# An antibody Fv against a Prochlorococcus TIR domain

The surface covered by this antibody Fv, on a TIR domain from Prochlorococcus, consisted mostly of β-strands, with adjoining loops and a little of one helix. A hydrophobic patch lay beside a strand rich in charged side chains.

Target sequence: MDKDSRKLTEEAWLICPNWTEVRRFTKNRNNKDKFFEYMFVDSGIVVGSNGESPPFMKTRKEIKIEDARKEYQQLITSGWQVTEPKW

Starting Fv: VH: EVQLVQSGAEVKKPGASVKVSCKASGYTDLIYMFHWVRQAPGQGLEWIGGILPVIGRTYYRRKFQGRVTMTADTSTSTVYMELSSLRSEDTAVYYCARTEQRPGEPVSDMEYWGQGTLVTVSS VL: DVQVTQSPSSLSASVGDRVTITCRSSQSLYPNNINYNISWYLHKPGKAPQLLIYDASKRASGVPDRFSGSGSGTDFTLTISSLQPEDFATYYCLQEDLSSDTFGQGTKVEIK

Predicted structure:
Amino acid sequence: MDKDSRKLTEEAWLICPNWTEVRRFTKNRNNKDKFFEYMFVDSGIVVGSNGESPPFMKTRKEIKIEDARKEYQQLITSGWQVTEPKW
Amino acid sequence: EVQLVQSGAEVKKPGASVKVSCKASGYTDLIYMFHWVRQAPGQGLEWIGGILPVIGRTYYRRKFQGRVTMTADTSTSTVYMELSSLRSEDTAVYYCARTEQRPGEPVSDMEYWGQGTLVTVSS
Amino acid sequence: DVQVTQSPSSLSASVGDRVTITCRSSQSLYPNNINYNISWYLHKPGKAPQLLIYDASKRASGVPDRFSGSGSGTDFTLTISSLQPEDFATYYCLQEDLSSDTFGQGTKVEIK
């Protein structure tokens, strides 16, 4: 499994160790900044007991892709796991 | 089409508890979160906490932790906020509000509000 | 807890004036990045609060286009391009976080 967050390009989902929160990373293709690429980083609440329900997405930030890669890496190091939408 | 109707005004003595209800009308299959917000006389809006009824999860602002309990009764589409050990500074109008996951939107906000419930704490 | 500070605390204005209210979060976790978790509410005595702006800059349904929101990082602005009689109210910004929400202290807009 490639854990290198520098390859974060399209959409990625992480779920926390106790399965209460998710983080969604999505490339913002509509940002017209000529010097930097940006990602949306969204936080949501898990509402299903086995991860098969859409989460309740509550917050969004738009950050430079380098900062998104750092956050992704930090979450993996803290025990968050890669997941995929099952809904 | 969504309406939030709250229970009526309450007058309480210091040290008592109050339980305010908020009943939602109108059907939705969207997942939603309820919030409680208050305004004391001469003060601004203050978020107290919230509940996500589908799983019963609650979130309380630290200053209310230990005094507030939020519950939901999904069979009657009603949420409750109980505030205990009341003090005079708890005199306020208490609002419920509801956030929904909007179709096509990545996040949600407090679009629907109840009419408010005046709680007066006095000797 | 995040602190959210509005400026000014109050202002006096006439119908037709341009009004600007600012909202500053005490902390941005990502300098030079955009925080979409700012919303703006209008509140009149005896009425429930009304959502005006969400996601920092999007108008809620039915909100007139004289209301606009902008900003990034820790600084956000609500602008009323031409104040109307119904706009005399107290305005609040709200910073949303996953497990808590924080209102600014409010800005009272009064008739001059």
């Amino acid at each position: 499994m490639d854990k290198d967050s520098r390859k974060l390009t399209e959409e990625a989902w992480l779920i926390c160790p106790n399965w209460t929160e998710v983080r969604r990373f999505t490339k913002n293709r509509n940002n017209k900044d000529k010097f930097f690429e940006y990602m949306f980083v969204d936080s949501g609440i898990v509402v299903g007991s086995n991860g098969e329900s859409p989460p309740f997405m509550k917050t969004r930030k738009e950050i430079k892709i380098e900062d998104a890669r750092k956050e992704y890496q930090q979450l993996i190091t803290s025990g968050w796991q890669v997941t995929e939408p099952k809904w | 089409e969504v309406q939030l109707v709250q229970s009526g005004a309450e007058v309480k003595k210091p040290g008592a508890s109050v339980k305010v209800s908020c009943k939602a009308s109108g059907y939705t299959d969207l997942i939603y979160m309820f919030h409680w917000v208050r305004q004391a006389p001469g003060q601004g809006l203050e978020w107290i906490g919230g509940i996500l009824p589908v799983i019963g999860r609650t979130y309380y602002r630290r200053k209310f932790q230990g005094r507030v309990t939020m519950t939901a009764d999904t069979s009657t589409s009603t949420v409750y906020m109980e505030l205990s050990s009341l003090r005079s500074e708890d005199t306020a109008v208490y609002y419920c509000a509801r956030t929904e996951q909007r179709p096509g939107e990545p996040v949600s906000d407090m679009e629907y509000w109840g009419q408010g419930t005046l709680v007066t704490v006095s000797s | 807890d995040v602190q959210v500070t509005q400026s000014p605390s109050s202002l006096s204005a006439s119908v037709g004036d341009r009004v600007t209210i600012t909202c500053r979060s005490s902390q941005s976790l990502y300098p030079n990045n955009i925080n979409y978790n700012i919303s703006w509410y209008l509140h009149k005595p005896g009425k429930a609060p009304q959502l005006l702006i969400y996601d920092a800059s999007k108008r809620a349904s039915g909100v007139p286009d004289r209301f606009s929101g902008s900003g990034s990082g820790t600084d956000f602005t609500l602008t009323i391009s031409s104040l109307q009689p119904e706009d005399f109210a107290t305005y609040y910004c709200l910073q949303e976080d996953l497990s808590s929400d924080t209102f600014g202290q409010g800005t009272k807009v009064e008739i001059k």

All structures and binding effects here were computed, and none is an experimental finding. Numbering runs sequentially along each chain, and residues without a chain label belong to the target.

At the start, heavy-chain CDR-H1 and CDR-H2 covered Ile45, Val47 and Phe56, while CDR-H3, CDR-L1 and CDR-L3 lined the strand from Lys58 to Ile63. Each new design was made from the best one so far, the working design.

## 1. Light-chain p.Ile34Tyr + p.Asn35Glu + p.Asp97Leu

The isoleucine lay against Glu62 and paired with its backbone, the asparagine grazed Arg60, and the aspartate's backbone hydrogen-bonded to Lys58. Predicted engagement of the target waned, so the starting Fv was kept.

The glutamate formed salt bridges with Arg23 and Lys61 but sat near Glu71, and the tyrosine found no steady partner. Losing the Glu62 pairing, along with nearby packing against Ile63 and Phe40, probably outweighed the new bridges.

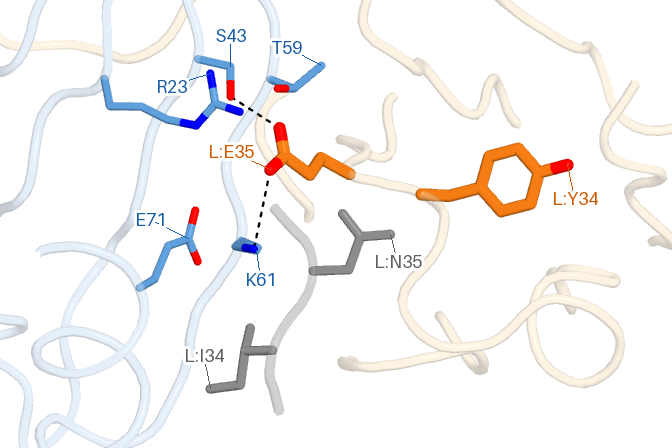
Light-chain p.Asn35Glu + p.Ile34Tyr (old side chains gray, new orange) with target Arg23, Lys61 and Glu71 (blue), the old binder laid onto the new pose. In every panel, a dashed line is a polar contact in that particular model; the text follows the consensus of the predictions, so the two can differ.

## 2. Heavy-chain p.Tyr32His + light-chain p.Tyr30Pro

The heavy-chain tyrosine only brushed Phe56, whereas the light-chain one rested on Ile63 and Asp67 and hydrogen-bonded to Glu71. The model suggested higher affinity than before, and this became the working design.

The histidine stayed marginal, the new proline just reached Asp67, and heavy-chain Pro106 picked up Asp42. These contacts hardly explained the gain. Proline may have stiffened CDR-L1, but neither replacement was isolated.

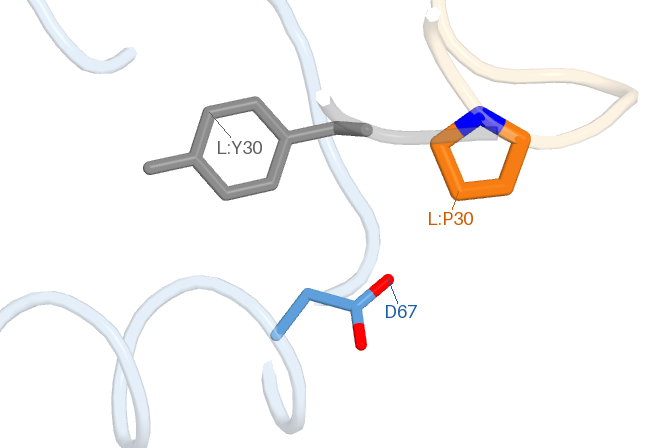
Light-chain p.Tyr30Pro near target Asp67, the old binder laid onto the new pose.

## 3. Heavy-chain p.Thr99Glu + light-chain p.Ile34Glu

The threonine skimmed Phe56, and the isoleucine paired backbones with Glu62. With both glutamates in place, predicted binding fell, and they were dropped.

Heavy-chain Glu99 met Phe56 and formed a salt bridge with Lys58, while light-chain Glu34 kept the backbone bond but brought like charge near Glu62. Either that repulsion or desolvating a carboxylate beside Phe56 could have been the cost.

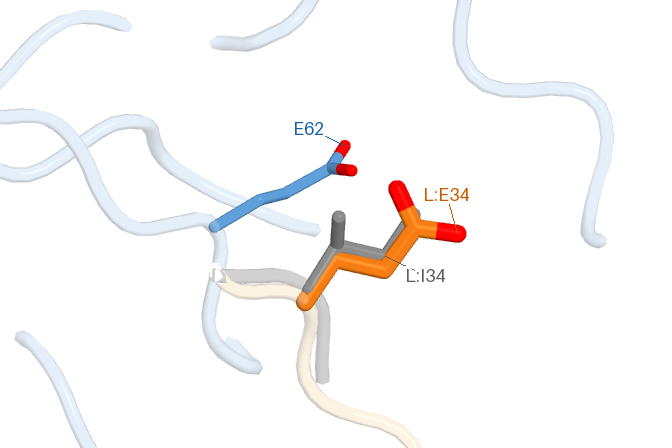
Light-chain p.Ile34Glu beside target Glu62.

## 4. Light-chain p.Asn37Gln + p.Leu98His

The asparagine touched Thr59 and hydrogen-bonded to the Arg60 backbone, and the leucine nestled against Glu21, Ser43, Gly44 and Ile45. In predicted binding, the pair was a long step backward and was discarded.

The variant could not be placed reliably, so there were no contacts to interpret. A longer amide or a polar ring may have spoiled a close fit.

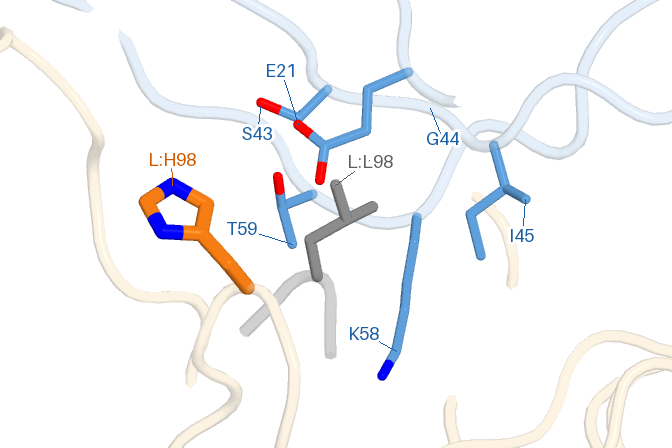
Light-chain p.Leu98His laid onto the earlier pose, near target Glu21, Ser43, Gly44 and Ile45.

## 5. Heavy-chain p.Val107Thr + light-chain p.Asn35Val + p.Tyr36Leu

The original valine grazed Met57 and Lys58, and the asparagine grazed Arg60. The tyrosine spanned Phe40 and Arg60 to Glu62, hydrogen-bonding to Glu62 and pairing backbones with Arg60. Modelled engagement intensified, and all three replacements were carried forward.

The threonine settled along Lys58 to Arg60, the new valine remained peripheral, and the leucine retained Phe40, Arg60 and the backbone pairing. The backbone of light-chain Pro31 gained a hydrogen bond to Lys64. CDR-L1 may have seated better, though no single replacement could be credited.

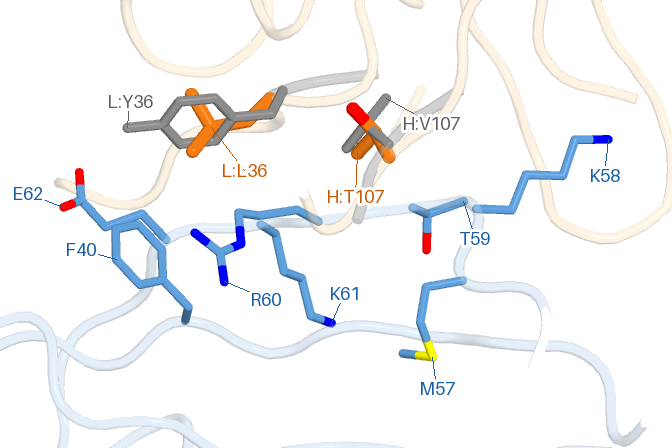
Light-chain p.Tyr36Leu + heavy-chain p.Val107Thr with target Phe40 and Met57 to Glu62.

## 6. Light-chain p.Val35Ile

The valine made only glancing contact with Arg60 and Lys61. The model put affinity higher than before, and isoleucine joined the working design.

Its contacts were just as faint and did not explain the gain. The larger β-branched side chain perhaps helped shape the loop.

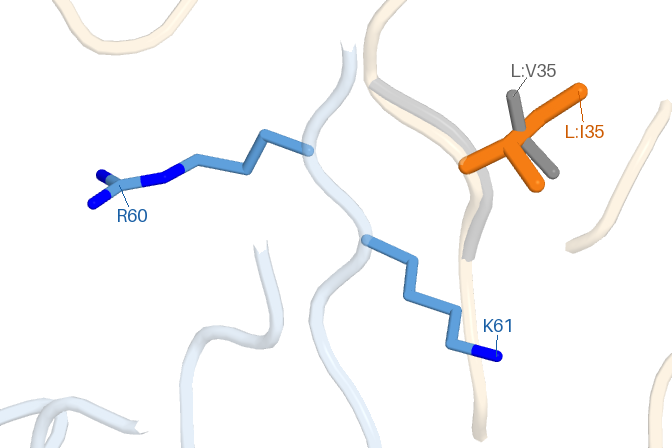
Light-chain p.Val35Ile near target Arg60 and Lys61.

## 7. Heavy-chain p.Arg57Lys + p.Tyr59Gly + light-chain p.Leu36Phe

The arginine leaned on Thr20, the tyrosine on Ile45, and the leucine on Phe40 and Arg60. With these replacements, computed binding fell sharply, and the working design stood.

The lysine shifted to Ile45, the glycine held nothing steadily, and the phenylalanine added Lys61 and Glu62. Light-chain Pro31 lost its bond to Lys64. Stripping the aromatic cover from Ile45 plausibly contributed.

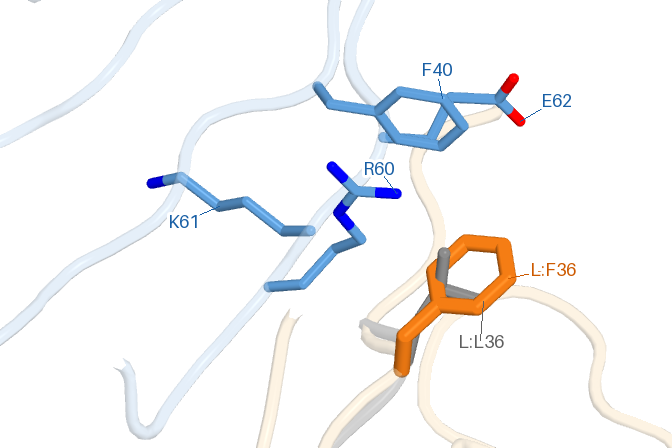
Light-chain p.Leu36Phe with target Phe40, Arg60, Lys61 and Glu62.

## 8. Heavy-chain p.Thr107Tyr + light-chain p.Glu96Ile + p.Leu98Gln

The threonine rested on Arg60, the glutamate skirted Lys58 and Thr59, and the leucine covered Glu21 and Ser43 to Ile45. For predicted binding this was a step backward, and it was not kept.

The tyrosine met Lys58 and the isoleucine stayed marginal. The glutamine hydrogen-bonded to the Gly44 backbone and, through its own backbone, to Lys58, but gave up Ile45. Light-chain Asp101 also lost its salt bridge to Lys58. The new bonds apparently did not repay those losses.

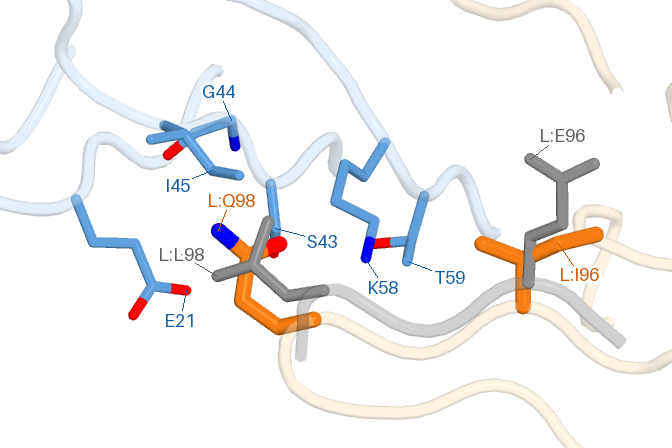
Light-chain p.Leu98Gln + p.Glu96Ile with target Glu21, Gly44, Ile45 and Lys58.

## 9. Heavy-chain p.Gln101Asn + light-chain p.Asn33Val

The glutamine lay over Phe56 and Met57, hydrogen-bonding to the latter's backbone. The light-chain asparagine touched Ile63 and bonded to Asp67 and the Lys64 backbone. Predicted engagement waned markedly, and the pair was rejected.

The shorter amide kept only Phe56, while valine lay against Lys61 and Ile63 without hydrogen bonds. Light-chain Pro30 and Pro31 let go of Asp67 and Lys64. Both loops had probably lost a polar anchor.

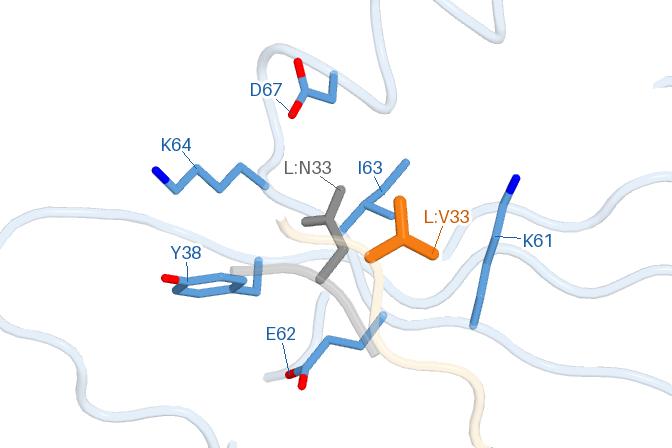
Light-chain p.Asn33Val with target Lys61, Ile63, Lys64 and Asp67.

## 10. Heavy-chain p.His32Tyr + p.Thr107Val + light-chain p.Pro30Tyr

These reversions removed a histidine at the fringe of Phe56, a threonine on Arg60 and a proline on Asp67. The model suggested much lower affinity, so none was adopted.

The heavy-chain tyrosine stayed marginal, the valine met Thr59, and the light-chain tyrosine had no stable contact. Light-chain Pro31 and Asn33 lost their bonds to Lys64. That fitted the idea that proline organized CDR-L1, without isolating its effect.

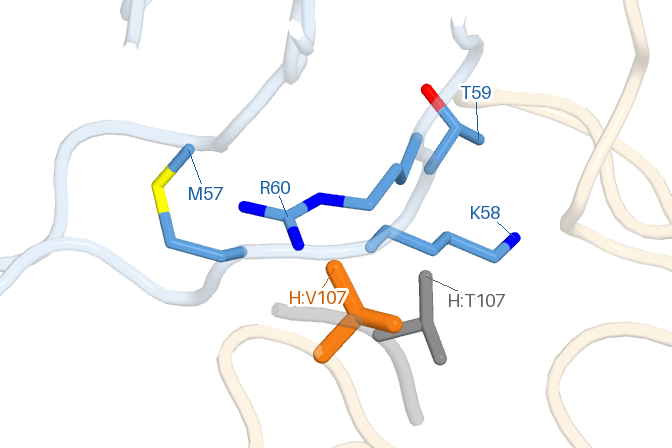
Heavy-chain p.Thr107Val beside target Met57 to Arg60.

## 11. Light-chain p.Leu36Phe

The leucine sat against Phe40 and Arg60, pairing backbones with the latter. With phenylalanine in place, predicted binding fell, and leucine stayed.

The ring kept those contacts and added Lys61 and Glu62, so contact alone did not explain the loss. Leucine may simply have fitted with less strain. The steeper fall in design 7 suggested that its heavy-chain replacements had done further harm.

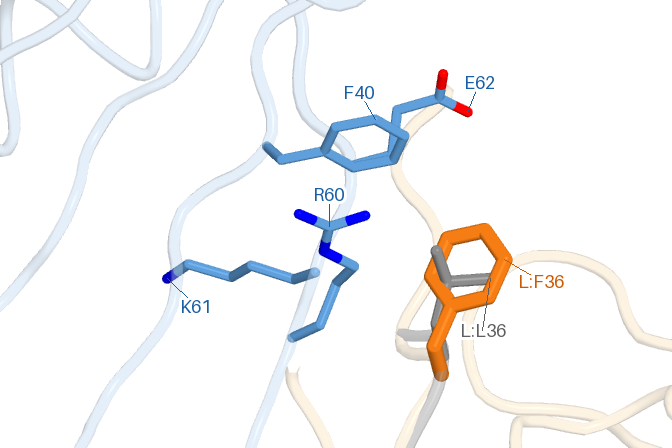
Light-chain p.Leu36Phe against target Phe40 and Arg60 to Glu62.

## 12. Light-chain p.Ile34Glu

The isoleucine lay against Glu62 and shared a backbone hydrogen bond with it. In computed binding, glutamate was neither a gain nor a loss, and isoleucine was retained.

The backbone bond survived, and a new salt bridge to Lys32 may have offset repulsion from Glu62. This cast suspicion on heavy-chain Glu99 in design 3, although the background had since changed.

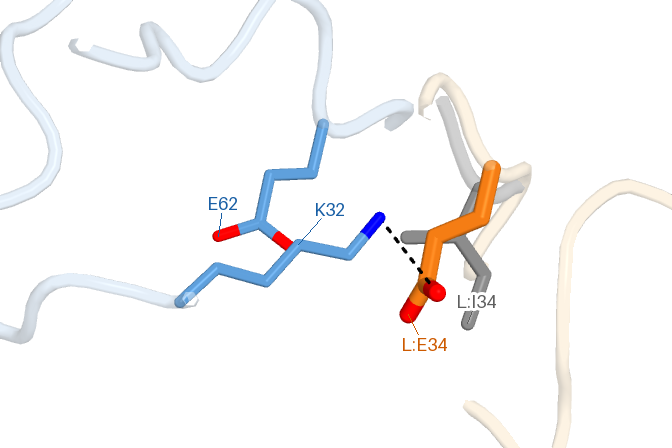
Light-chain p.Ile34Glu with target Lys32 and Glu62.

## 13. Light-chain p.Asn33Ile

The asparagine rested on Ile63 and hydrogen-bonded to Asp67 and the Lys64 backbone. Modelled engagement waned steeply, and the variant was set aside.

Isoleucine merely skimmed Tyr38, Glu62 and Ile63, and light-chain Pro31 lost its Lys64 bond. A hydrocarbon cannot supply the amide's hydrogen bonds, which likely held down this part of the loop.

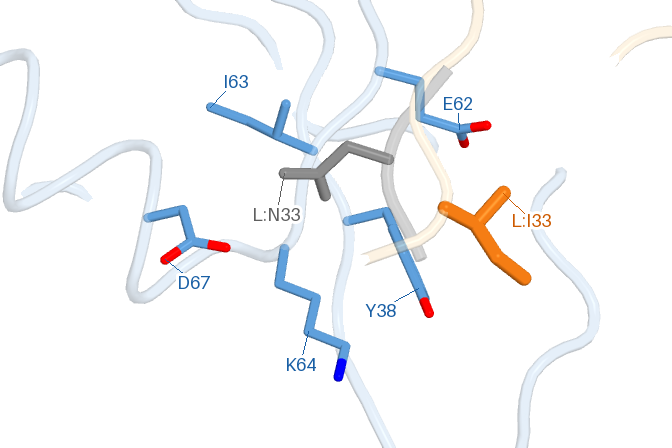
Light-chain p.Asn33Ile with target Tyr38, Ile63, Lys64 and Asp67.

## 14. Heavy-chain p.Leu30Thr

This CDR-H1 leucine had no lasting contact with the target. The model left affinity about where it was, and the working design was unchanged.

Threonine made none either, although heavy-chain Ile31 reached Val47. The position probably lay too far out to matter.

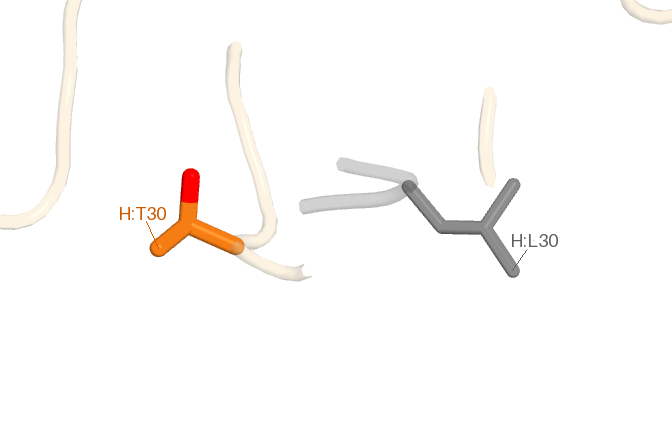
Heavy-chain p.Leu30Thr, the old binder laid onto the new pose, with no target residue near enough to draw.

## 15. Heavy-chain p.Pro106Arg + p.Thr107Gln

Both original CDR-H3 residues leaned on Arg60. With the pair in place, predicted binding stayed roughly level, and it was not taken up.

The arginine ran along Lys58 to Arg60 and hydrogen-bonded to the Lys58 backbone. The glutamine touched Phe56 and paired backbones with Met57. The cost of ordering more flexible residues may have cancelled these gains.

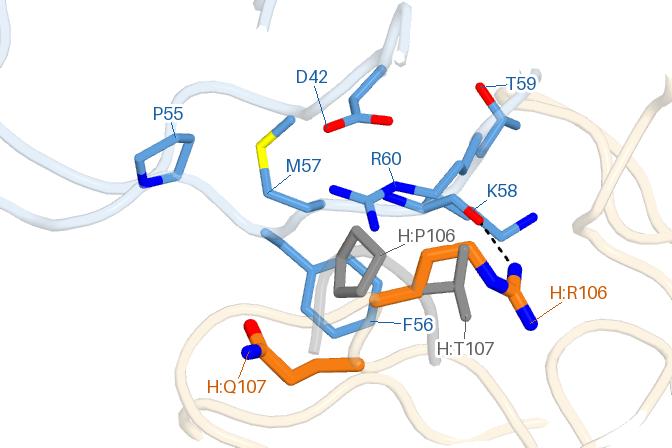
Heavy-chain p.Pro106Arg + p.Thr107Gln with target Asp42 and Pro55 to Arg60.

## 16. Light-chain p.Asn33Thr

The asparagine, lying on Ile63, linked Asp67 and the Lys64 backbone. In predicted binding, threonine was a step back from the working design, which remained.

It touched Lys61 and Ile63 but reproduced neither hydrogen bond, and light-chain Pro31 again released Lys64. Its hydroxyl presumably lacked the amide's reach and geometry.

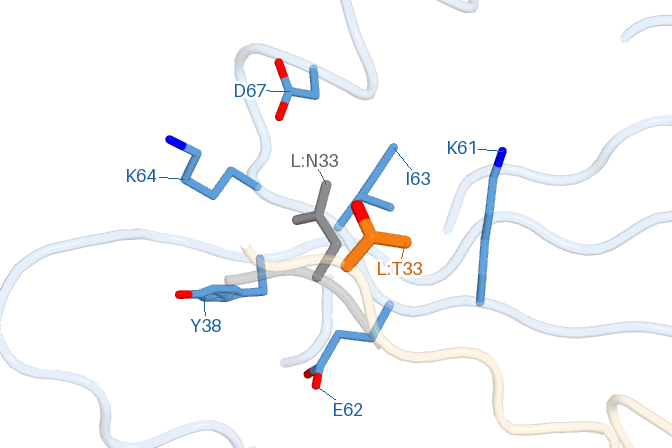
Light-chain p.Asn33Thr with target Lys61, Ile63, Lys64 and Asp67.

## 17. Heavy-chain p.Leu52Gly + light-chain p.Asn33Val + p.Leu98Ser

The heavy-chain leucine covered Ile45, Val47 and Phe56, the asparagine held Ile63, Lys64 and Asp67, and the light-chain leucine met Glu21 and Ser43 to Ile45. Predicted engagement waned drastically, and nothing was carried forward.

No trustworthy arrangement of the complex emerged. Hydrophobic packing and a polar anchor were probably lost together, but their shares could not be separated.

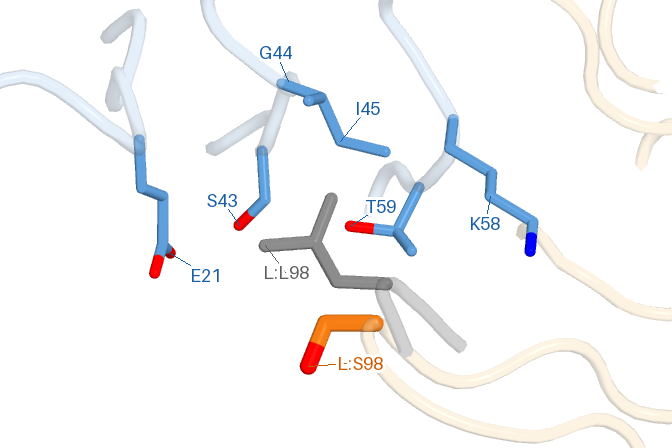
Light-chain p.Leu98Ser laid onto the earlier pose, near target Glu21 and Ser43 to Ile45.

## 18. Heavy-chain p.Thr99Tyr + p.Ser108Tyr + light-chain p.Leu98Tyr

The threonine brushed Phe56, the serine rested on it, and the leucine lay against Glu21 and Ser43 to Ile45. The model suggested far lower affinity, and the working design stood.

Heavy-chain Tyr99 met Phe56 and heavy-chain Tyr108 met Lys58. Light-chain Tyr98 kept Glu21 and Ile45 but lost Ser43 and Gly44. The rings may have been too bulky for a close fit.

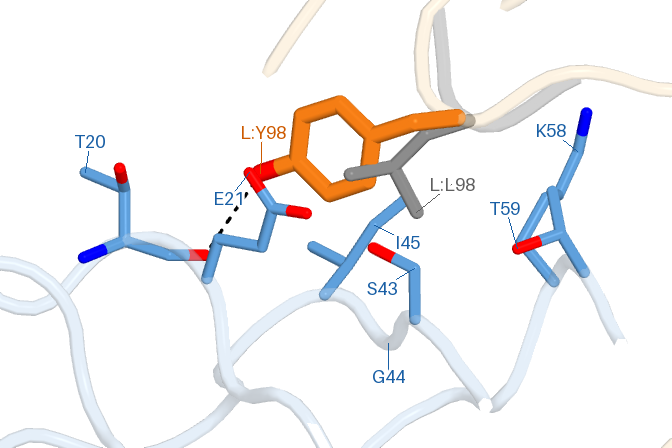
Light-chain p.Leu98Tyr with target Glu21, Ser43, Gly44 and Ile45.

## The final design and what the target favored

Design 6 was the best overall, with a confidently modelled interface and far better predicted binding than the start. It carried heavy-chain p.Tyr32His + p.Val107Thr and light-chain p.Tyr30Pro + p.Asn35Ile + p.Tyr36Leu.

Final Fv: VH: EVQLVQSGAEVKKPGASVKVSCKASGYTDLIHMFHWVRQAPGQGLEWIGGILPVIGRTYYRRKFQGRVTMTADTSTSTVYMELSSLRSEDTAVYYCARTEQRPGEPTSDMEYWGQGTLVTVSS VL: DVQVTQSPSSLSASVGDRVTITCRSSQSLPPNNIILNISWYLHKPGKAPQLLIYDASKRASGVPDRFSGSGSGTDFTLTISSLQPEDFATYYCLQEDLSSDTFGQGTKVEIK

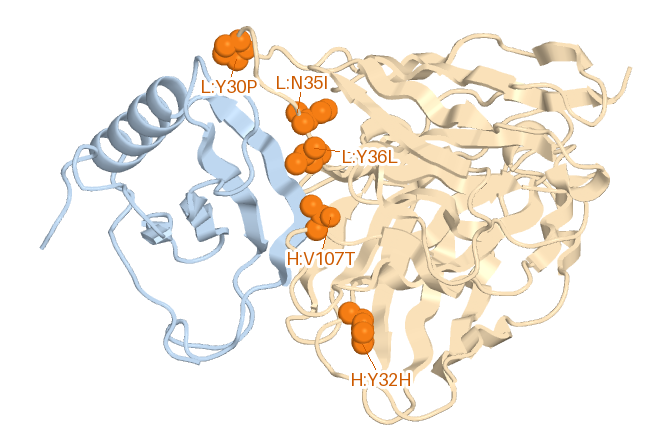
The final complex, target pale blue and binder pale orange, with side chains that differ from the start as orange spheres.

The predictions favored a CDR-L1 that followed the target's strand, with light-chain residues 34 and 36 pairing backbones with Glu62 and Arg60. The clearest side-chain requirement was light-chain Asn33, bonded to Lys64 and Asp67, for which neither isoleucine nor threonine could substitute. Light-chain position 36 preferred leucine to phenylalanine, 35 preferred isoleucine to valine, and 34 accepted isoleucine or glutamate. Light-chain Pro30 and heavy-chain His32 and Thr107 were supported only in combination.

Combined replacements also pointed toward keeping the hydrophobic cover over Ile45, Val47 and Phe56, supplied by heavy-chain Leu52 and Tyr59 and light-chain Leu98. Similarly indirect evidence favored the long amide of heavy-chain Gln101 at Met57 and the salt bridge from light-chain Asp101 to Lys58.

The predictions argued against cutting those hydrophobic side chains down to glycine or serine, or crowding the interface with more aromatic rings. Added salt bridges and hydrogen bonds brought no dependable gain, and the favored binder kept its backbone pairing, polar anchors and compact aliphatic packing intact.